# Mutating a minibinder against a DUF2599 protein

The target is a DUF2599 domain-containing protein from an unclassified Rathayibacter, possibly just one domain of it: MEVSVSSAGIEVIDNGDGSQTIPLSRSDGSLQVVTVIETPSAPRAYSVGVDLPAGTALSDAGNGALLAIAPDGTMALGVAPAWAYDAAGVAVPTRYEVTGSVITQVVEHDSGEYQYPITADPWLGQRLFSPMTVNRKGAFQGRAVYSGRLTAWGVAMGAGNLGYTILSTAGWEEFASSWSAVRNSRSMYQQDQCHALWGRAIIGAGIHWDLEAVRPANANWADVLSHKCNW

The starting binder is an 80-residue minibinder: DAVKKFLDEVRPIAIYILAEKLDSPEEVERAFKEVFREHFRELGFSDEEIEELYEEHRESFALNIRVMYGHVRRERERFR

Co-folded model of the target and the binder:
């Protein structure tokens, strides 16, 4: 296994088996561990170890994502759903297998005729939103709007069956840890939960979350649903 | 697809409500399974079809319930 640095300064690890690993740090703090599969003789399975808090394990989120929630409700680590594509952009079957703190991506590049190289990555992160901002137009905190924009990684984490759970738990904690006014507001908690439910279902409308301090709390979830998060 | 509609629209709300009311993830799962059964019976599924469908998703439901239970109970305690 040899490590080199490309002319663009990107670390490239030659695995010595017909594959390469390229760790890519992104500006939102996420990390893509790109695997480049050069030939049909390369392995199907590619492992990366991660650090997890004691007593915390990665769990399959049911949509291909992996999730570890710390005891305080923060996301210790998220891994976006597995993907792999050949040189022509054709999807290659892939999945994660987790043993303890080791993530193995299985890429079934021998299941069909694919054009090499094939690329795959685990996409790891901790932050669903960036930027997170507040607007206090003209007055005190009673009219403040607390805003967060889902990152591309955040959108990827929110996809599929467990996406609501991820957005409603870890997503809430990102807002609540940013501002004590948000953490202490039942109304903004309800607004956050509503965005998690409905924001995923409406393409293009769901990546900008606004929590409004002036909006009263609801006592009844049926009322929240009937207003589609605009009460 | 009836299954997708249930997973997207009914499951999140049912789990949240049950997690607010019940005192363990195990109790939530038992109650959620009854919500699942009632939903699909109304849609005309047989008991055998319902059990197969539930088993197909059992691990995902258990994970969702465990995570949501912890979260909901923590936030309930915060707001009393």
């Amino acid at each position: 296994m040899e490590v080199s640095v490309s002319s663009a300064g990107i670390e490239v690890i030659d695995n010595g088996d017909g594959s390469q690993t390229i760790p890519l740090s992104r500006s939102d703090g996420s990390l893509q561990v790109v695997t480049v599969i050069e030939t049909p003789s390369a392995p199907r399975a590619y492992s990366v170890g991660v650090d997890l808090p004691a007593g915390t394990a990665l769990s399959d989120a049911g949509n291909g994502a992996l999730l570890a929630i710390a005891p305080d409700g923060t996301m210790a680590l998220g891994v976006a759903p597995a993907w792999a594509y050949d040189a022509a952009g054709v999807a290659v079957p892939t999945r994660y297998e987790v043993t303890g703190s080791v993530i193995t991506q299985v890429v079934e590049h021998d299941s069909g005729e694919y054009q090499y190289p094939i690329t795959a990555d685990p996409w790891l992160g901790q932050r669903l939103f960036s930027p997170m901002t507040v607007n206090r137009k003209g007055a005190f905190q009673g009219r403040a709007v607390y805003s967060g924009r889902l990152t591309a990684w955040g959108v990827a984490m929110g996809a599929g069956n467990l996406g609501y759970t991820i957005l409603s738990t870890a997503g809430w904690e990102e807002f609540a840890s940013s501002w004590s006014a948000v953490r202490n507001s039942r109304s903004m908690y309800q607004q956050d939960q509503c965005h998690a439910l409905w924001g995923r279902a409406i393409i293009g409308a769901g990546i900008h979350w606004d929590l409004e301090a002036v909006r009263p709390a609801n006592a009844n979830w049926a009322d929240v649903l009937s207003h589609k998060c605009n009460w | 697809d009836a299954v997708k509609k249930f997973l997207d629209e009914v499951r999140p709300i049912a789990i949240y409500i049950l997690a607010e009311k019940l005192d363990s993830p195990e109790e939530v799962e038992r109650a959620f399974k009854e919500v699942f059964r009632e939903h699909f019976r109304e849609l005309g599924f047989s008991d055998e079809e319902i059990e197969e469908l539930y088993e197909e998703h059992r691990e995902s439901f258990a994970l969702n319930i465990r995570v949501m239970y912890g979260h909901v109970r923590r936030e309930r305690e915060r707001f009393r």

The site is mostly helical. It includes the target's Y164, T165, T169, W172 and Y189, bordered by loops at D72 and N161 and a strand carrying S59 and D60. The binder meets it with helices 1 and 3.

Every structure and binding outcome here is computed, and none comes from an experiment. Each design mutates the template, meaning the best binder so far.

## 1. E75D

In the E75D variant, predicted recognition of the target is far poorer than in the template. The binder's E75, on helix 3, hydrogen-bonds to the target's W172 and lies against W172 and Y189. With aspartate, no reliable bound structure emerges. Being one carbon shorter, it may lose that reach while keeping an awkward negative charge near the target's E173.

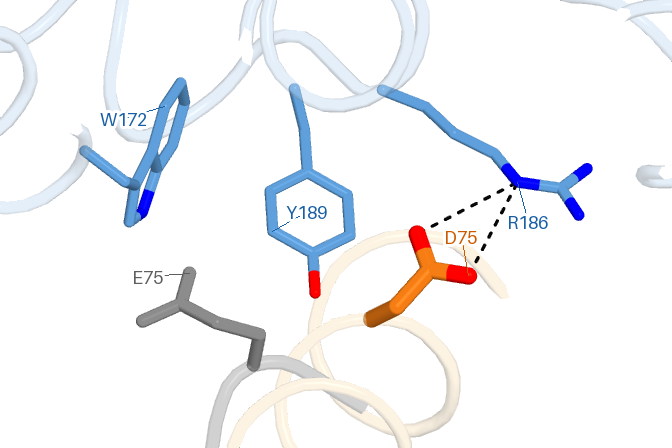
E75D beside the target's W172, R186 and Y189, with the old side chain gray, the new one orange and target residues blue. Dashes in these pictures mark polar contacts in a single prediction; the discussion ignores those that don't recur across predictions.

## 2. R74M/F79D

One would expect R74M/F79D to bind much more weakly than the template. The binder's R74 only grazes the target's D72 and G73, while its F79 rests on N184, S185, R186 and Y189. Trading that ring for a small acid plausibly costs packing, but the variant has no dependable placement, and either mutation could be responsible.

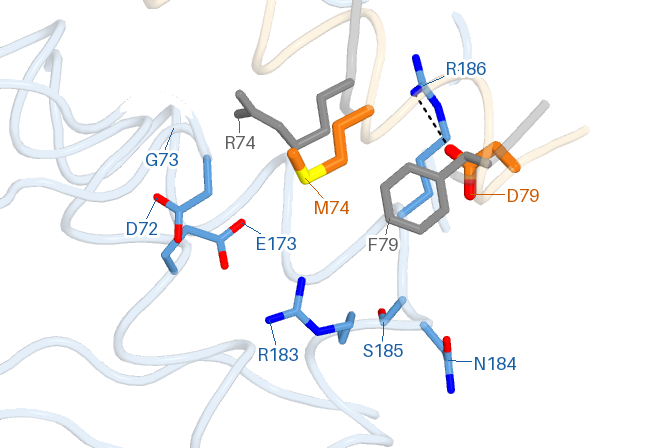
R74M/F79D with the target's D72, G73 and R183 through R186.

## 3. R74Y/F79L

R74Y/F79L is predicted to bind far less avidly than the template. Leucine keeps binder position 79 hydrophobic, though without a flat ring, and tyrosine removes the positive charge at 74. Again the complex is too uncertain to read, so leucine cannot be judged separately.

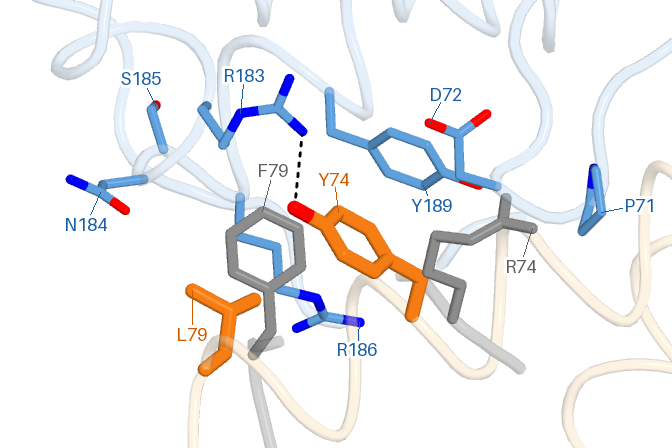
R74Y/F79L near the target's D72, R183 through R186 and Y189.

## 4. H71V/E75Y

With H71V/E75Y, modelled recognition falls far below the template's. The binder's H71 sits against the target's T169, W172 and Y189, and hydrogen-bonds to Y189 and the S168 backbone. Valine's side chain cannot make those bonds, and tyrosine adds bulk one helical turn away. No convincing binding mode remains.

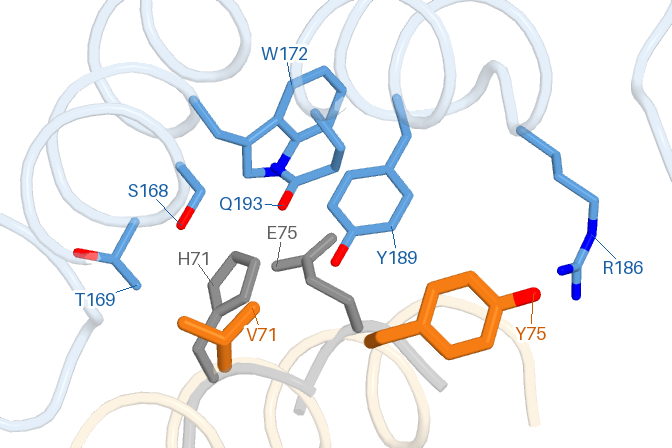
H71V/E75Y laid onto the template's pose, with the target's S168, T169, W172 and Y189.

## 5. R74Y

R74Y alone is expected to bind much more weakly than the template, and it finds no clear position on the target. Arginine's faint contacts don't explain so large a loss, though its charge may complement the target's D72. This mutation could account for design 3 without any help from F79L.

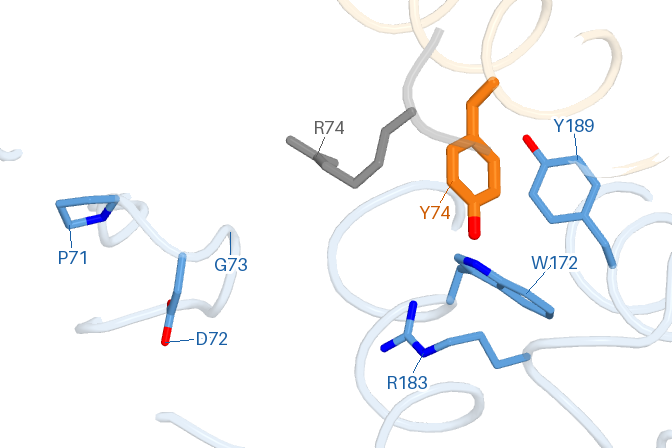
R74Y with the target's P71, D72 and G73.

## 6. H71V

H71V is predicted to bind far less avidly than the template. No trustworthy complex forms, which suggests that a short, branched side chain cannot replace the histidine's polar ring among the target's T169, W172 and Y189. H71V is enough to explain design 4, leaving E75Y unjudged.

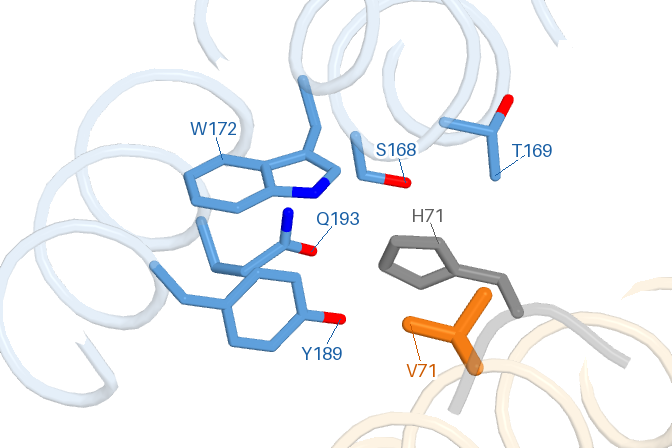
H71V among the target's S168, T169, W172 and Y189.

## 7. Y16E/L63F

In Y16E/L63F, predicted recognition is about equal to the template's. On helix 1, glutamate loses the tyrosine's hydrogen bond to the target's Y189 but still touches W221. On helix 3, phenylalanine meets the target's S59 and A61, where leucine met L162. The binder's H71 also switches a hydrogen bond from Y189 to Q193. These positions may be tolerant, or the effects may cancel. The template stays.

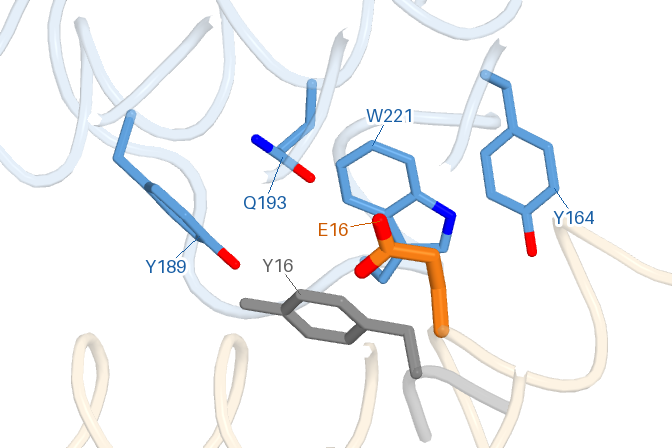
Y16E near the target's Y164, Y189 and W221.

## 8. R74Q/R78E

One would expect R74Q/R78E to bind much more weakly than the template. The binder's R78 lies against the target's R183, so on charge alone glutamate ought to suit it. Yet with both arginines replaced, the binder cannot be placed reliably, and the two effects cannot be separated here.

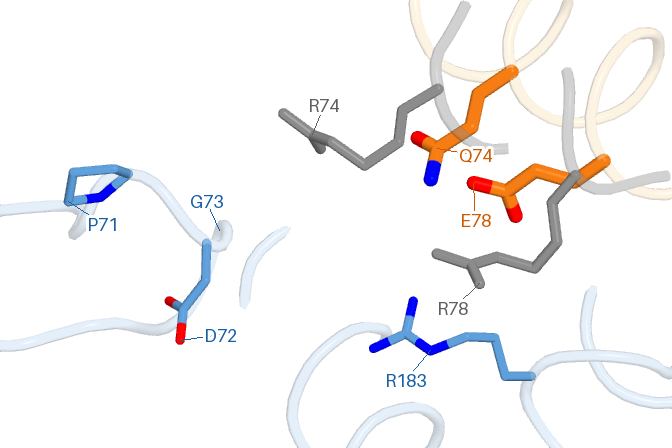
R74Q/R78E with the target's D72, G73 and R183.

## 9. E59K/E75M

E59K/E75M is predicted to bind more avidly than the template. The binder's E59 has no lasting contact, whereas lysine forms a salt bridge with the target's D60. Methionine at 75 gives up the hydrogen bond to the target's W172 but still covers W172 and Y189, now without a negative charge near E173. Both mutations remove an acid from beside a target acid, and either may supply the gain. This becomes the template.

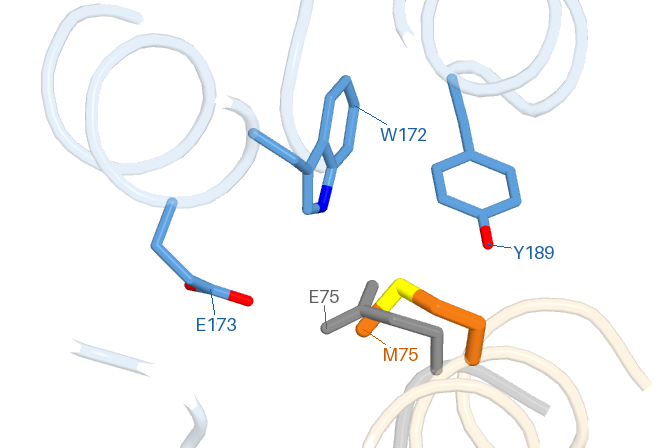
E75M beside the target's W172, E173 and Y189.

## 10. N64L/H71V

With N64L/H71V, computed recognition is far poorer than in the new template. Leucine cannot keep the hydrogen bond from the binder's N64 to the target's T165, and valine again removes the histidine ring. No credible complex results. Since H71V was already damaging alone, this says little about leucine.

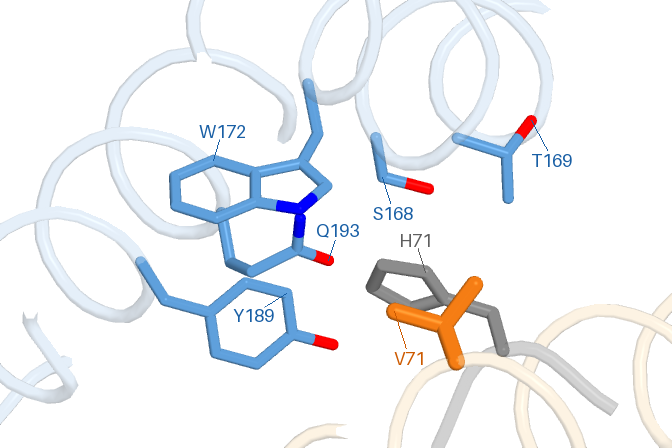
H71V with the target's T169, W172 and Y189.

## 11. N64S

N64S is expected to bind more tightly than the template. Serine keeps the hydrogen bond to the target's T165 and gives up asparagine's contact with L162. The binder's S60 now reaches L162, and its H71 settles against W172. A smaller polar side chain may let helix 3 seat better. N64S is carried forward.

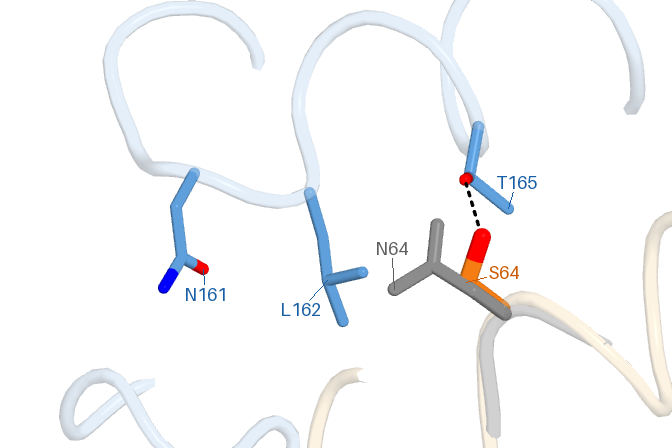
N64S beside the target's N161, L162 and T165.

## 12. L7R/M68E

L7R/M68E is predicted to bind more avidly than the template. On helix 1, arginine lies against the target's N161, which leucine only brushed. On helix 3, glutamate keeps methionine's contacts with the target's Y164 and T165 and adds a hydrogen bond to T165. The binder's H71 loses its bond to Y189, so that bond appears dispensable. The credit is shared, and both mutations enter the template.

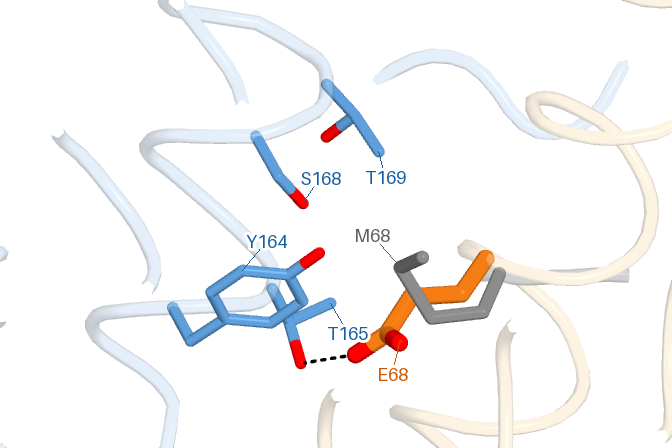
M68E next to the target's Y164, T165 and T169.

## 13. F79Y

In the F79Y variant, predicted recognition is poorer than in the template. Tyrosine retains the ring's contacts with the target's N184, S185, R186 and Y189 and adds a hydrogen bond to the R183 backbone. The contacts don't explain the decline, though the hydroxyl may cost more to strip of water than its bond repays.

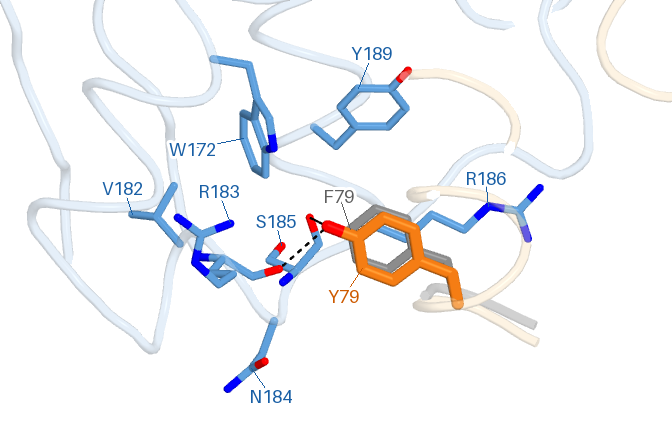
F79Y against the target's R183 through R186 and Y189.

## 14. R78E

One would expect R78E to bind much more weakly than the template. Reversing this charge beside the target's R183 again leaves no dependable complex, this time with the binder's R74 intact. Arginines can stack despite their like charges, and losing such a contact may outweigh any new attraction.

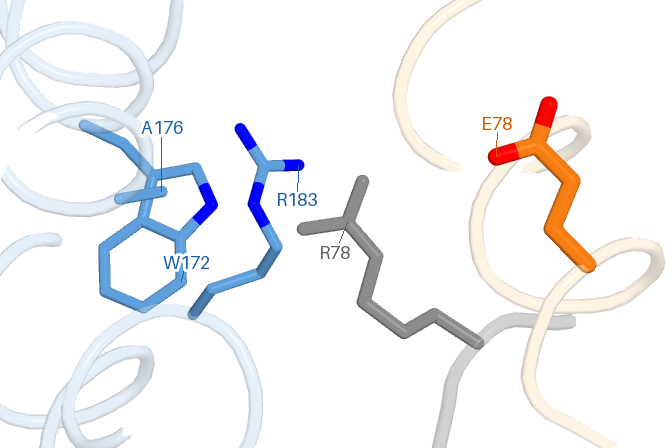
R78E laid onto the template's pose, near the target's W172, A176 and R183.

## 15. R11Q/E68M

R11Q/E68M is predicted to bind about as well as the template. Glutamine on helix 1 loses arginine's hydrogen bond to the target's N161 backbone. Methionine at 68 still touches the target's Y164 and T165 but cannot make glutamate's hydrogen bond. The binder's Y16 regains its bond to Y189, perhaps compensating. Neither mutation is kept.

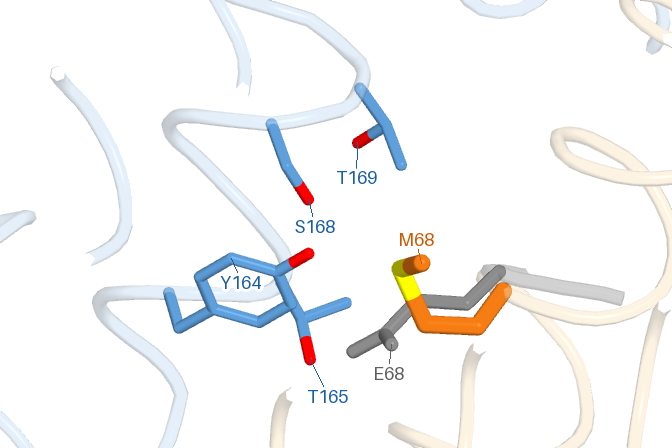
E68M beside the target's Y164, T165 and T169.

## 16. R66H/M75L

With R66H/M75L, modelled recognition is far poorer than in the template. The binder's R66 only skims the target's S59, and histidine makes no stable contact. Leucine at 75 touches the target's Y189 but misses W172, and the binder shifts. Like aspartate, leucine may be too short to span both rings, although R66H could contribute.

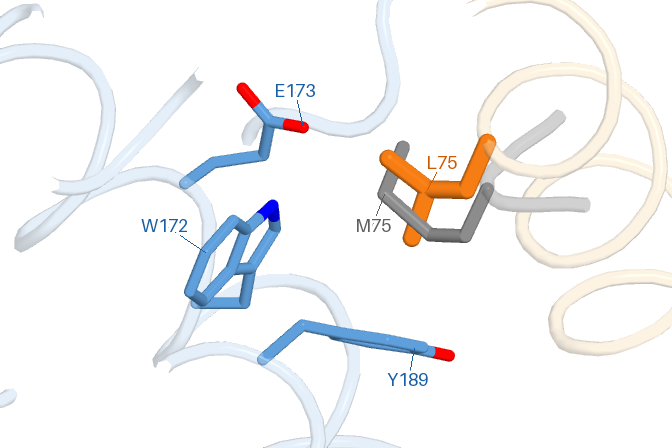
M75L with the target's W172, E173 and Y189.

## 17. P12I/Y16I

P12I/Y16I is expected to bind much more weakly than the template. Isoleucine at 12 keeps proline's contacts with the target's Y164 and L197, and isoleucine at 16 touches Y164 as well as W221. The binder's R11 loses its bond to the N161 backbone, while its E20 gains one to W221. These contacts don't account for the drop, but replacing proline may reshape helix 1.

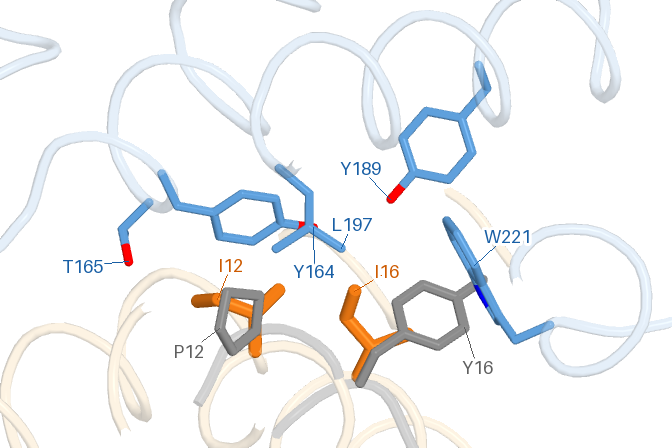
P12I/Y16I against the target's Y164, L197 and W221.

## The final design

The best binder is design 12, which carries L7R/E59K/N64S/M68E/E75M and is predicted to bind far better than the start, with a confidently modelled interface.

Its sequence is: DAVKKFRDEVRPIAIYILAEKLDSPEEVERAFKEVFREHFRELGFSDEEIEELYEEHRKSFALSIRVEYGHVRRMRERFR

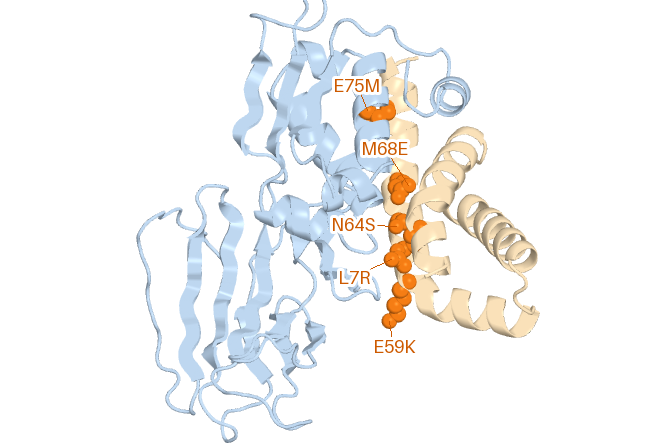
The whole final complex, with the target pale blue, the binder pale orange and side chains that differ from the start as orange spheres.

## What this target wants

Binder helix 3 carries most of the interface. The predictions favor a small hydrogen-bonding residue at 64, facing the target's T165, and histidine at 71, against T169, W172 and Y189. Position 75 seems to need a long, unbranched side chain such as methionine to cover W172 and Y189, and 79 does best with phenylalanine. Arginine is favored at 74, which bonds to the target's D72 backbone in the final model, and at 78, despite the neighboring R183.

Binder helix 1 adds R7 and R11 at the target's N161, P12 at Y164 and L197, and Y16 at W221. R7, K59 and E68 each arrived with another mutation, so their individual value is uncertain. The K59 salt bridge does not persist in the final model, and 68 appears to accept methionine too.

The predictions argue against valine at 71, tyrosine at 74 or 79, aspartate at 75 and glutamate at 78, and against the pairs R66H/M75L and P12I/Y16I. Around the target's R183, neither an opposite charge nor an extra hydrogen bond improves predicted binding.